# Single edits to a minibinder against a Priestia diguanylate cyclase

Target, a diguanylate cyclase from Priestia (possibly one domain of it): MINSWKSSGNTHGKKKSRFLLFDIDYFKAYNDTYGHIQGDECLKEVANIAKIAVFDESAFVARYGGEEFGILLPRANQYEAIKMAEAIRQQVEQRGIIHQASEVFKCVTISVGIMTVVPFENIQPISILHQADQALYEAKRRGRNRISVYSHHKEADSNV

Starting minibinder, 90 residues: DNSDFVEVGLTDSEVVVDGLRITRRRRVFEFRLDGHLIRVTVITIIISDDATGEVLVISKFVDIRPIAPSDRPLDRRELMGRVVWFLLTL

Folding the sequences together gives this model.
Amino acid sequence: MINSWKSSGNTHGKKKSRFLLFDIDYFKAYNDTYGHIQGDECLKEVANIAKIAVFDESAFVARYGGEEFGILLPRANQYEAIKMAEAIRQQVEQRGIIHQASEVFKCVTISVGIMTVVPFENIQPISILHQADQALYEAKRRGRNRISVYSHHKEADSNV
Amino acid sequence: DNSDFVEVGLTDSEVVVDGLRITRRRRVFEFRLDGHLIRVTVITIIISDDATGEVLVISKFVDIRPIAPSDRPLDRRELMGRVVWFLLTL
Repeated sequence: MINSWKSSGNTHGKKKSRFLLFDIDYFKAYNDTYGHIQGDECLKEVANIAKIAVFDESAFVARYGGEEFGILLPRANQYEAIKMAEAIRQQVEQRGIIHQASEVFKCVTISVGIMTVVPFENIQPISILHQADQALYEAKRRGRNRISVYSHHKEADSNV
Repeated sequence: DNSDFVEVGLTDSEVVVDGLRITRRRRVFEFRLDGHLIRVTVITIIISDDATGEVLVISKFVDIRPIAPSDRPLDRRELMGRVVWFLLTL
């Protein structure tokens, strides 16, 4: 509200489309421990946190089959995307949903991958998900319960 | 190209509760991927002050669901990518 425009000293430049892909840490273990009905309720709670946290009128909160969640930000710089992802991650952790089988925490947490969708390039749909998946994998590899941003330098090398 | 997405439904609703105007638009699209019929439901909710017309909240939700199966595997990465691309042009 009042001074929100002051954070526009964006460290990452132009606003672009950003996609956030997130996954519940150790969710298979959650289902194995508490059953699939409780797992579905956990998914609903995490999805509701994401829906509430998304205040950008242009954003979409997307889910596939009720199990996977993503957020499309049609226009956001990298700072704004990271801020949104971190807000959601913190609120999920602060909710304190018991997860006795989590190796990181004794509560439900999420990992988030962030990728950039560059308009006006010949981008194939599959490469959008590759970037988000690689970022999500990196967040998990570094210890879960965190955010990772896809590096275009790495993707460019892979495509050469 | 998203020309193979077909809008198959549109529903609008509106209610006023405790001085808040809550409007909801539900748009339903369908397309095929590897023989699977995929339904994409886009819901837009707008909450405004009924007296002043000031928009207080805009929320958009997307549900992606296979509704007719195919013998071919469904690539979740391609599916989400196709839908993300479609949403950018919507």

The site has two adjoining parts. Strand 4 of the binder forms backbone hydrogen bonds with the target strand that runs from F60 to Y64. Beside it, binder helix 1 covers a largely hydrophobic surface that includes target F19, L72, V117, I128 and L129. All structures and binding outcomes described here are computational estimates, and none has been measured. Each round makes one edit to the parent, the best design up to that point.

## Round 1: R76K

Binder R76, in helix 1, rests against target Y64 and forms a salt bridge with target E68. For the R76K variant, we would expect binding on par with the parent's, and the edit is not kept. Lysine retains Y64 but loses the salt bridge, while binder F61 gains contact with target V61. Either the bridge contributes little or the new contact offsets its loss.

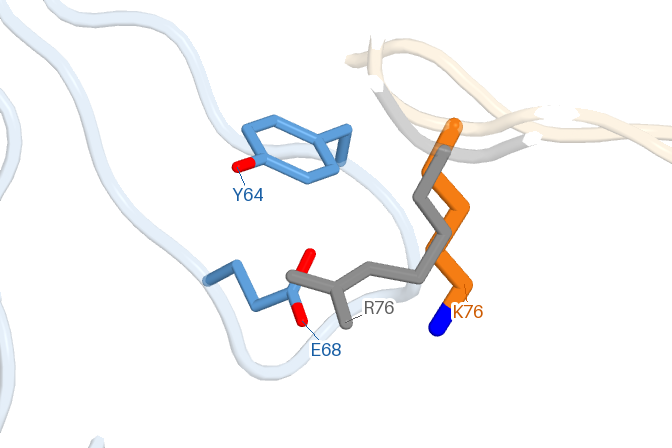
R76K beside target Y64 and E68, with the old side chain in gray, the new one in orange and target residues in blue. These views use one predicted model apiece and draw its polar contacts as dashes; the text goes by what most predictions agree on, which may be fewer bonds.

## Round 2: W85Q

In the same helix, binder W85 lies against target I128. The W85Q variant's predicted binding parallels that of the parent, which stays unchanged. Glutamine touches target P125 and I128 and hydrogen-bonds to the backbone of target I123. The cost of placing a polar amide among nonpolar side chains may cancel the benefit of these contacts.

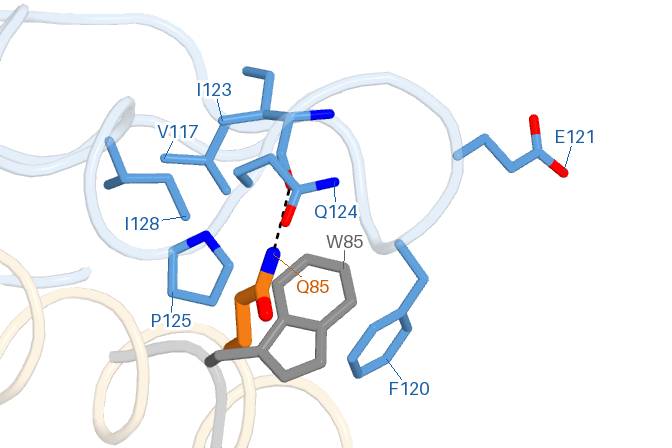
W85Q with nearby target residues, including I123, P125 and I128.

## Round 3: R77I

Binder R77 reaches from helix 1 across target I126, L129 and D133, pairing its charge with the aspartate. With R77I, the binder is predicted to hold the target about as firmly, so arginine stays. Isoleucine meets the same residues without the salt bridge, which suggests that nonpolar contact can do much of the work here.

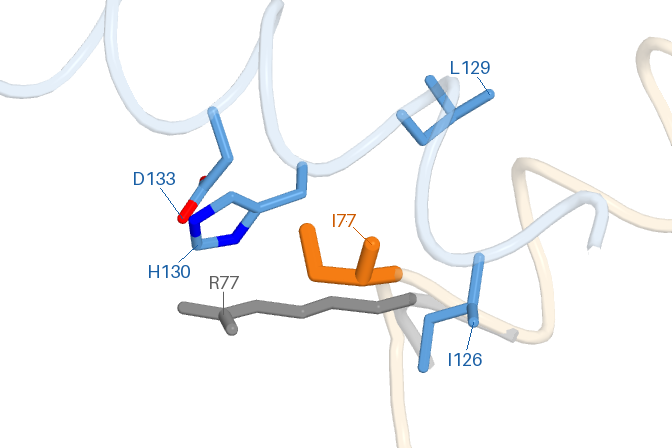
R77I beside target I126, L129, H130 and D133.

## Round 4: W85L

This edit replaces the binder tryptophan that contacts target I128 with a smaller aliphatic residue. We would expect the W85L variant to bind more strongly than the parent, and it becomes the new parent. Leucine keeps I128 and adds target I123 and P125. It probably fits this patch better than the broad indole ring does, without the polarity that glutamine brings.

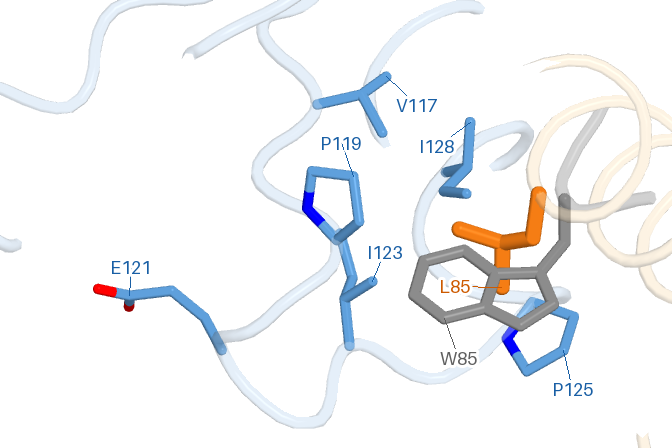
W85L among target residues including V117, I123, P125 and I128.

## Round 5: V57Y

Binder V57, on strand 4, sits against F55 in a target loop. In predicted binding, the V57Y variant outperforms the parent, so the edit is carried forward with W85L. The tyrosine only grazes target K51, I52, V54 and F55. Its longer reach may help, but such light contacts do not clearly explain the gain.

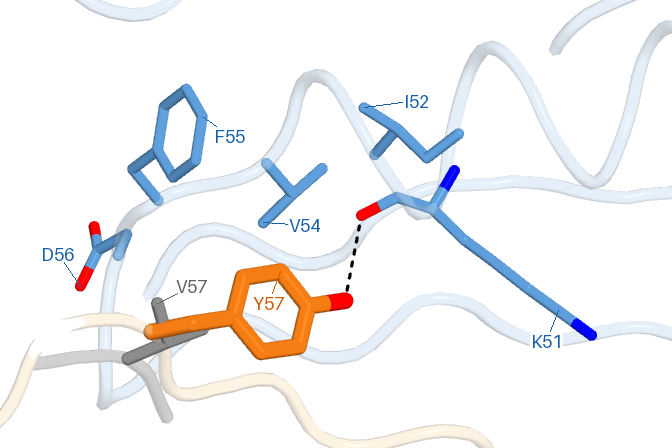
V57Y beside target K51, I52, V54, F55 and D56.

## Round 6: E78R

Binder E78, a helix 1 residue touching target P125, has its charge reversed. With E78R, the modelled binder holds the target about as firmly as before, and glutamate is retained. Arginine leans on target I126 instead, while binder V42 and L90 lose contact with target F60. Neither residue at position 78 forms a salt bridge with the target, which may be why the sign of the charge matters little.

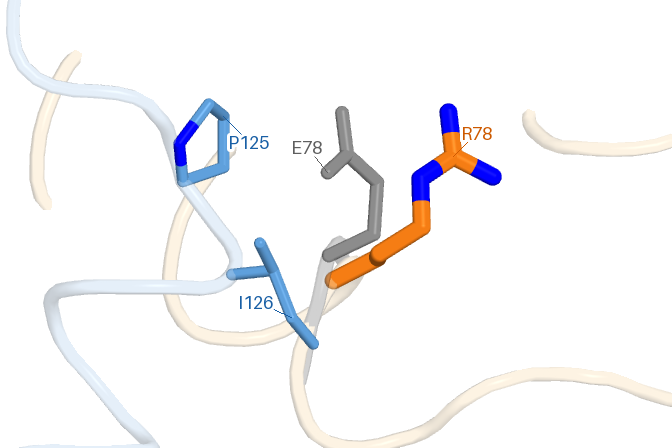
E78R next to target P125 and I126.

## Round 7: I64M

On strand 4, binder I64 contacts target Y64 and shares a backbone hydrogen bond with target R63. For I64M, expected binding is level with the parent's, so the edit is set aside. Methionine keeps Y64, but the hydrogen bond is lost. Binder M80 gains target F19 as binder L90 leaves target F60, and these shifts may roughly balance.

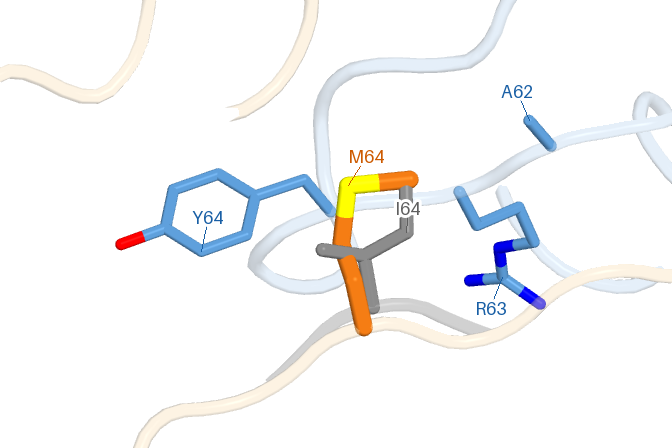
I64M alongside target A62, R63 and Y64.

## Round 8: L85Y

Binder L85, nestled against target I123, P125 and I128, is exchanged for an aromatic residue. The L85Y variant's computed binding falls far below the parent's, and leucine stays. Tyrosine retains only P125, and binder L90 loses target F60. A salt bridge from binder R77 to target D133 and contact between binder M80 and target F19 appear, but do not compensate. Together with the tryptophan result, this suggests that rigid rings suit the patch less well than leucine does.

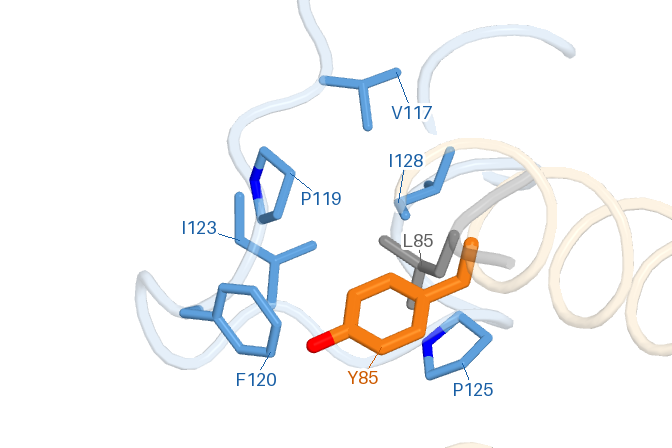
L85Y with surrounding target residues, including I123, P125 and I128.

## Round 9: L90M

L90, the binder's C-terminal loop residue, lies against target F60. With L90M, the predicted hold on the target is about as firm, and the parent stands. Methionine finds no stable partner on the target, and binder V42 also loses F60. These particular contacts therefore seem dispensable, at least with methionine in place.

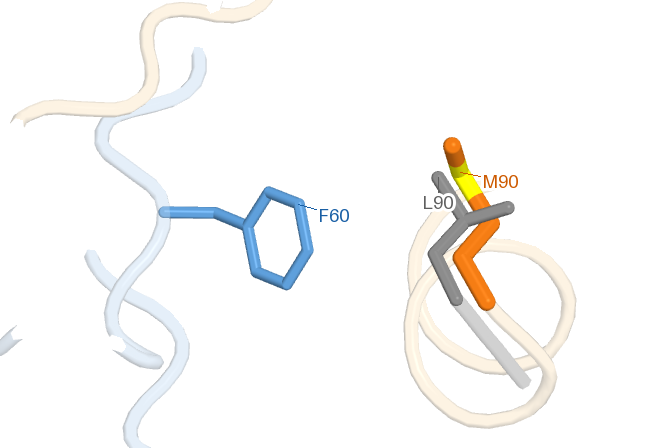
L90M near target F60.

## Round 10: L87I

Binder L87, in helix 1, contacts target F60 and L72, and the edit substitutes its isomer. For the L87I variant, we would expect much weaker binding than the parent's, so it is discarded. Isoleucine touches the same residues, and although binder L90 loses F60, that loss is tolerated in other rounds. The contacts thus leave the drop unexplained. Branching at the β-carbon may spoil the close fit or strain this part of the helix.

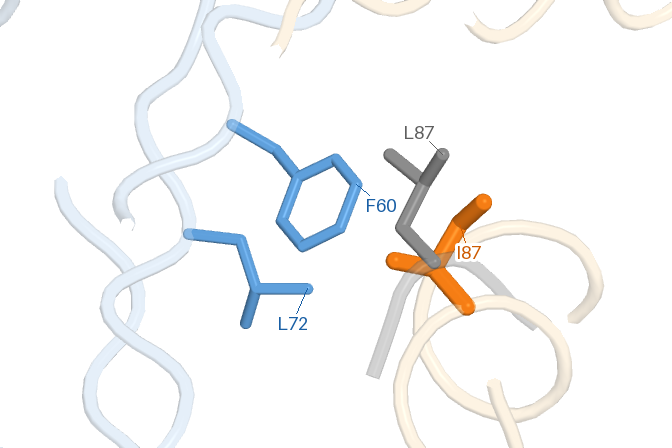
L87I against target F60 and L72.

## Round 11: N2D

Binder N2 lies in the N-terminal loop and has no consistent contact with the target. The N2D variant's predicted binding roughly matches the parent's, and asparagine stays. Aspartate makes no lasting contact either, so the added charge is probably too remote to matter.

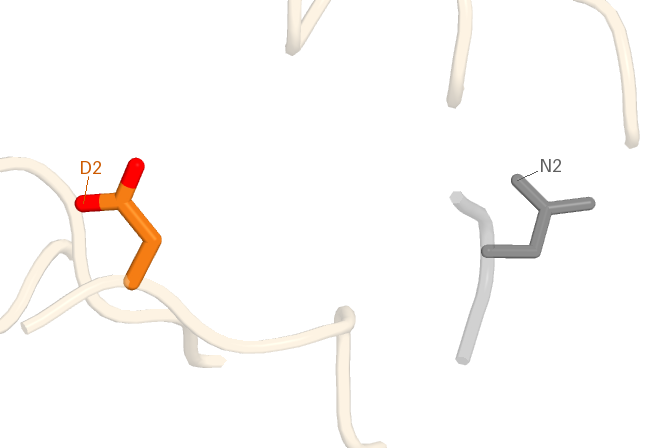
N2D, with the old binder laid onto the new pose and no target residue close enough to draw.

## Round 12: L90A

Here the binder's terminal leucine, which touches target F60, is cut back to a methyl side chain. With L90A, the binder is predicted to hold the target less firmly, and the edit is dropped. Alanine has no steady contact, binder V42 loses F60, and binder R77 gains a salt bridge to target D133. Methionine loses the same contacts without penalty, so those losses do not explain the difference. A large nonpolar residue may instead support the binder's own packing.

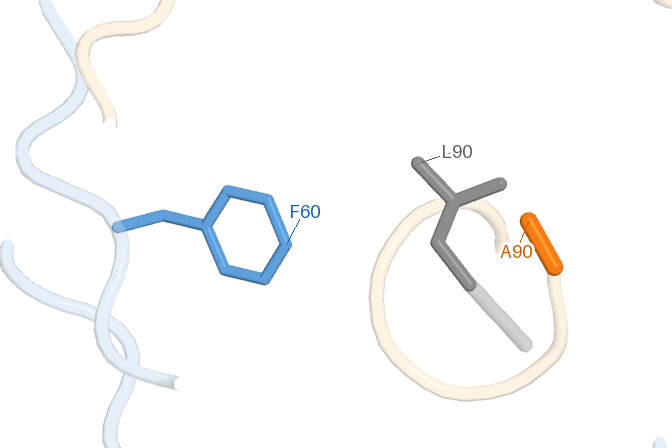
L90A near target F60.

## Round 13: L87G

This edit removes the binder side chain that meets both target F60 and L72. Expected binding for L87G is far weaker than the parent's, and leucine again stays. Glycine scarcely reaches either residue, and the losses spread: binder V42, V84 and L85 part from target F60, L72 and I123, respectively. Binder R77 and M80 gain interactions with target D133 and F19, but these are not enough. A cavity and a more flexible helix are the likely costs, and the isoleucine result suggests that shape matters here as well as bulk.

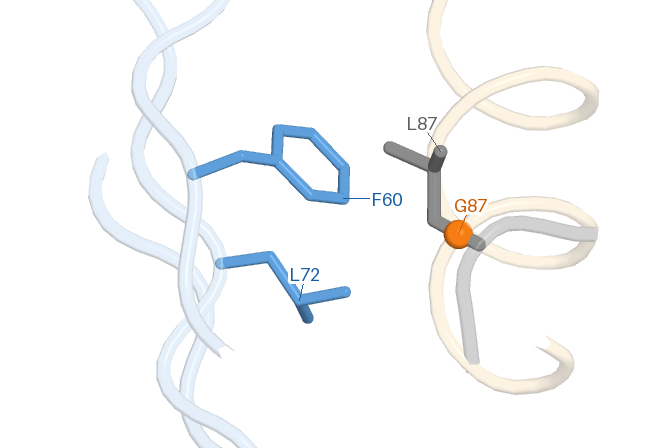
L87G facing target F60 and L72.

## Round 14: L79V

Binder L79, in helix 1, rests on the ring of target Y64. The L79V variant outperforms the parent in modelled binding and replaces it. Valine still contacts Y64, while neighbouring binder M80 ceases to. No new contact accounts for the gain, although the shorter side chain may let the helix settle more easily beside the ring.

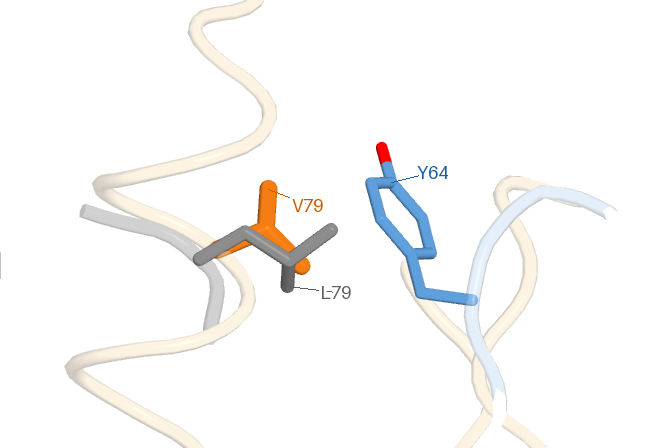
L79V beside target Y64.

## Round 15: S59D

Binder S59 lies on strand 4 without a stable target contact. With S59D, the binder is computed to hold the target less firmly, so serine is retained. Aspartate does form a salt bridge with target K51, and binder R77 gains contact with target D133, so the contacts do not explain the decline. The ion pair may fail to repay the desolvation of a carboxylate, and aspartate is generally a poor strand former.

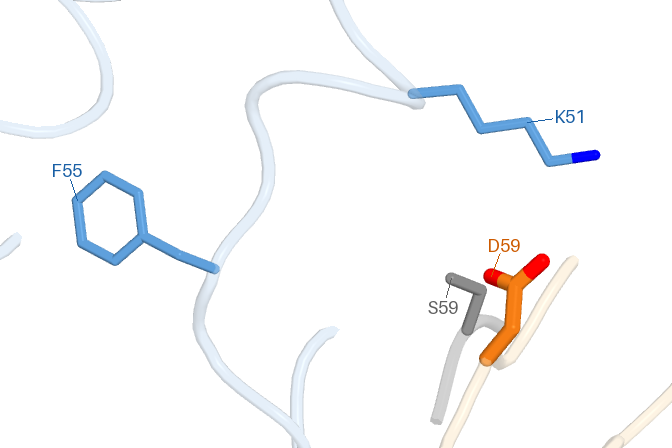
S59D near target K51 and F55.

## The resulting design

The best design overall is V57Y/L79V/W85L. It is predicted to bind far better than the starting design, and its interface is modelled with confidence.

Final sequence: DNSDFVEVGLTDSEVVVDGLRITRRRRVFEFRLDGHLIRVTVITIIISDDATGEVLYISKFVDIRPIAPSDRPLDRREVMGRVVLFLLTL

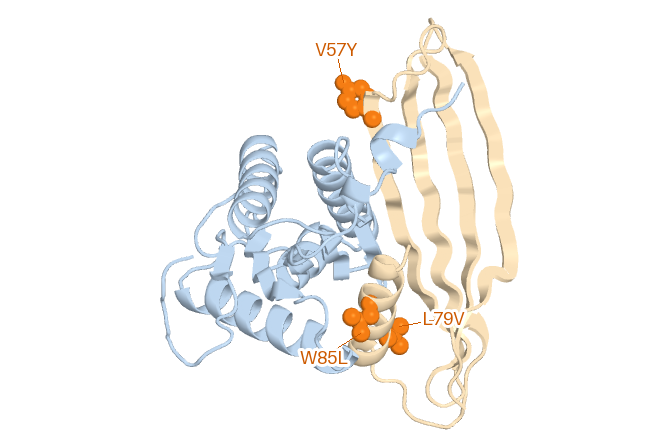
The whole final complex, with the target in pale blue, the binder in pale orange and the side chains of V57Y/L79V/W85L as orange spheres.

## What this target wants from a binder

The predictions favor a paired strand beside a closely fitted hydrophobic helix. Binder K60, V62 and I64 make backbone hydrogen bonds to target V61 and R63, while binder M80, V84 and L88 cover the surface around target F19 and L72. Of these binder positions only 64 is varied, so the roles of the others rest on the modelled structure.

The clearest side-chain preferences are for leucine at binder position 87, against target F60 and L72, and at position 85, against target I123, P125 and I128. The predictions also favor valine over leucine at binder position 79, beside target Y64, tyrosine over valine at position 57, beside target F55, and a large nonpolar residue at position 90.

They disfavor isoleucine or glycine at binder position 87 and tyrosine at 85 most strongly, followed by alanine at 90 and aspartate at 59. Positions 2, 64, 76, 77 and 78 tolerate the edits tried. Salt bridges can be lost without evident cost or gained without net benefit, so predicted binding at this site appears to depend more on hydrophobic fit than on charge pairing.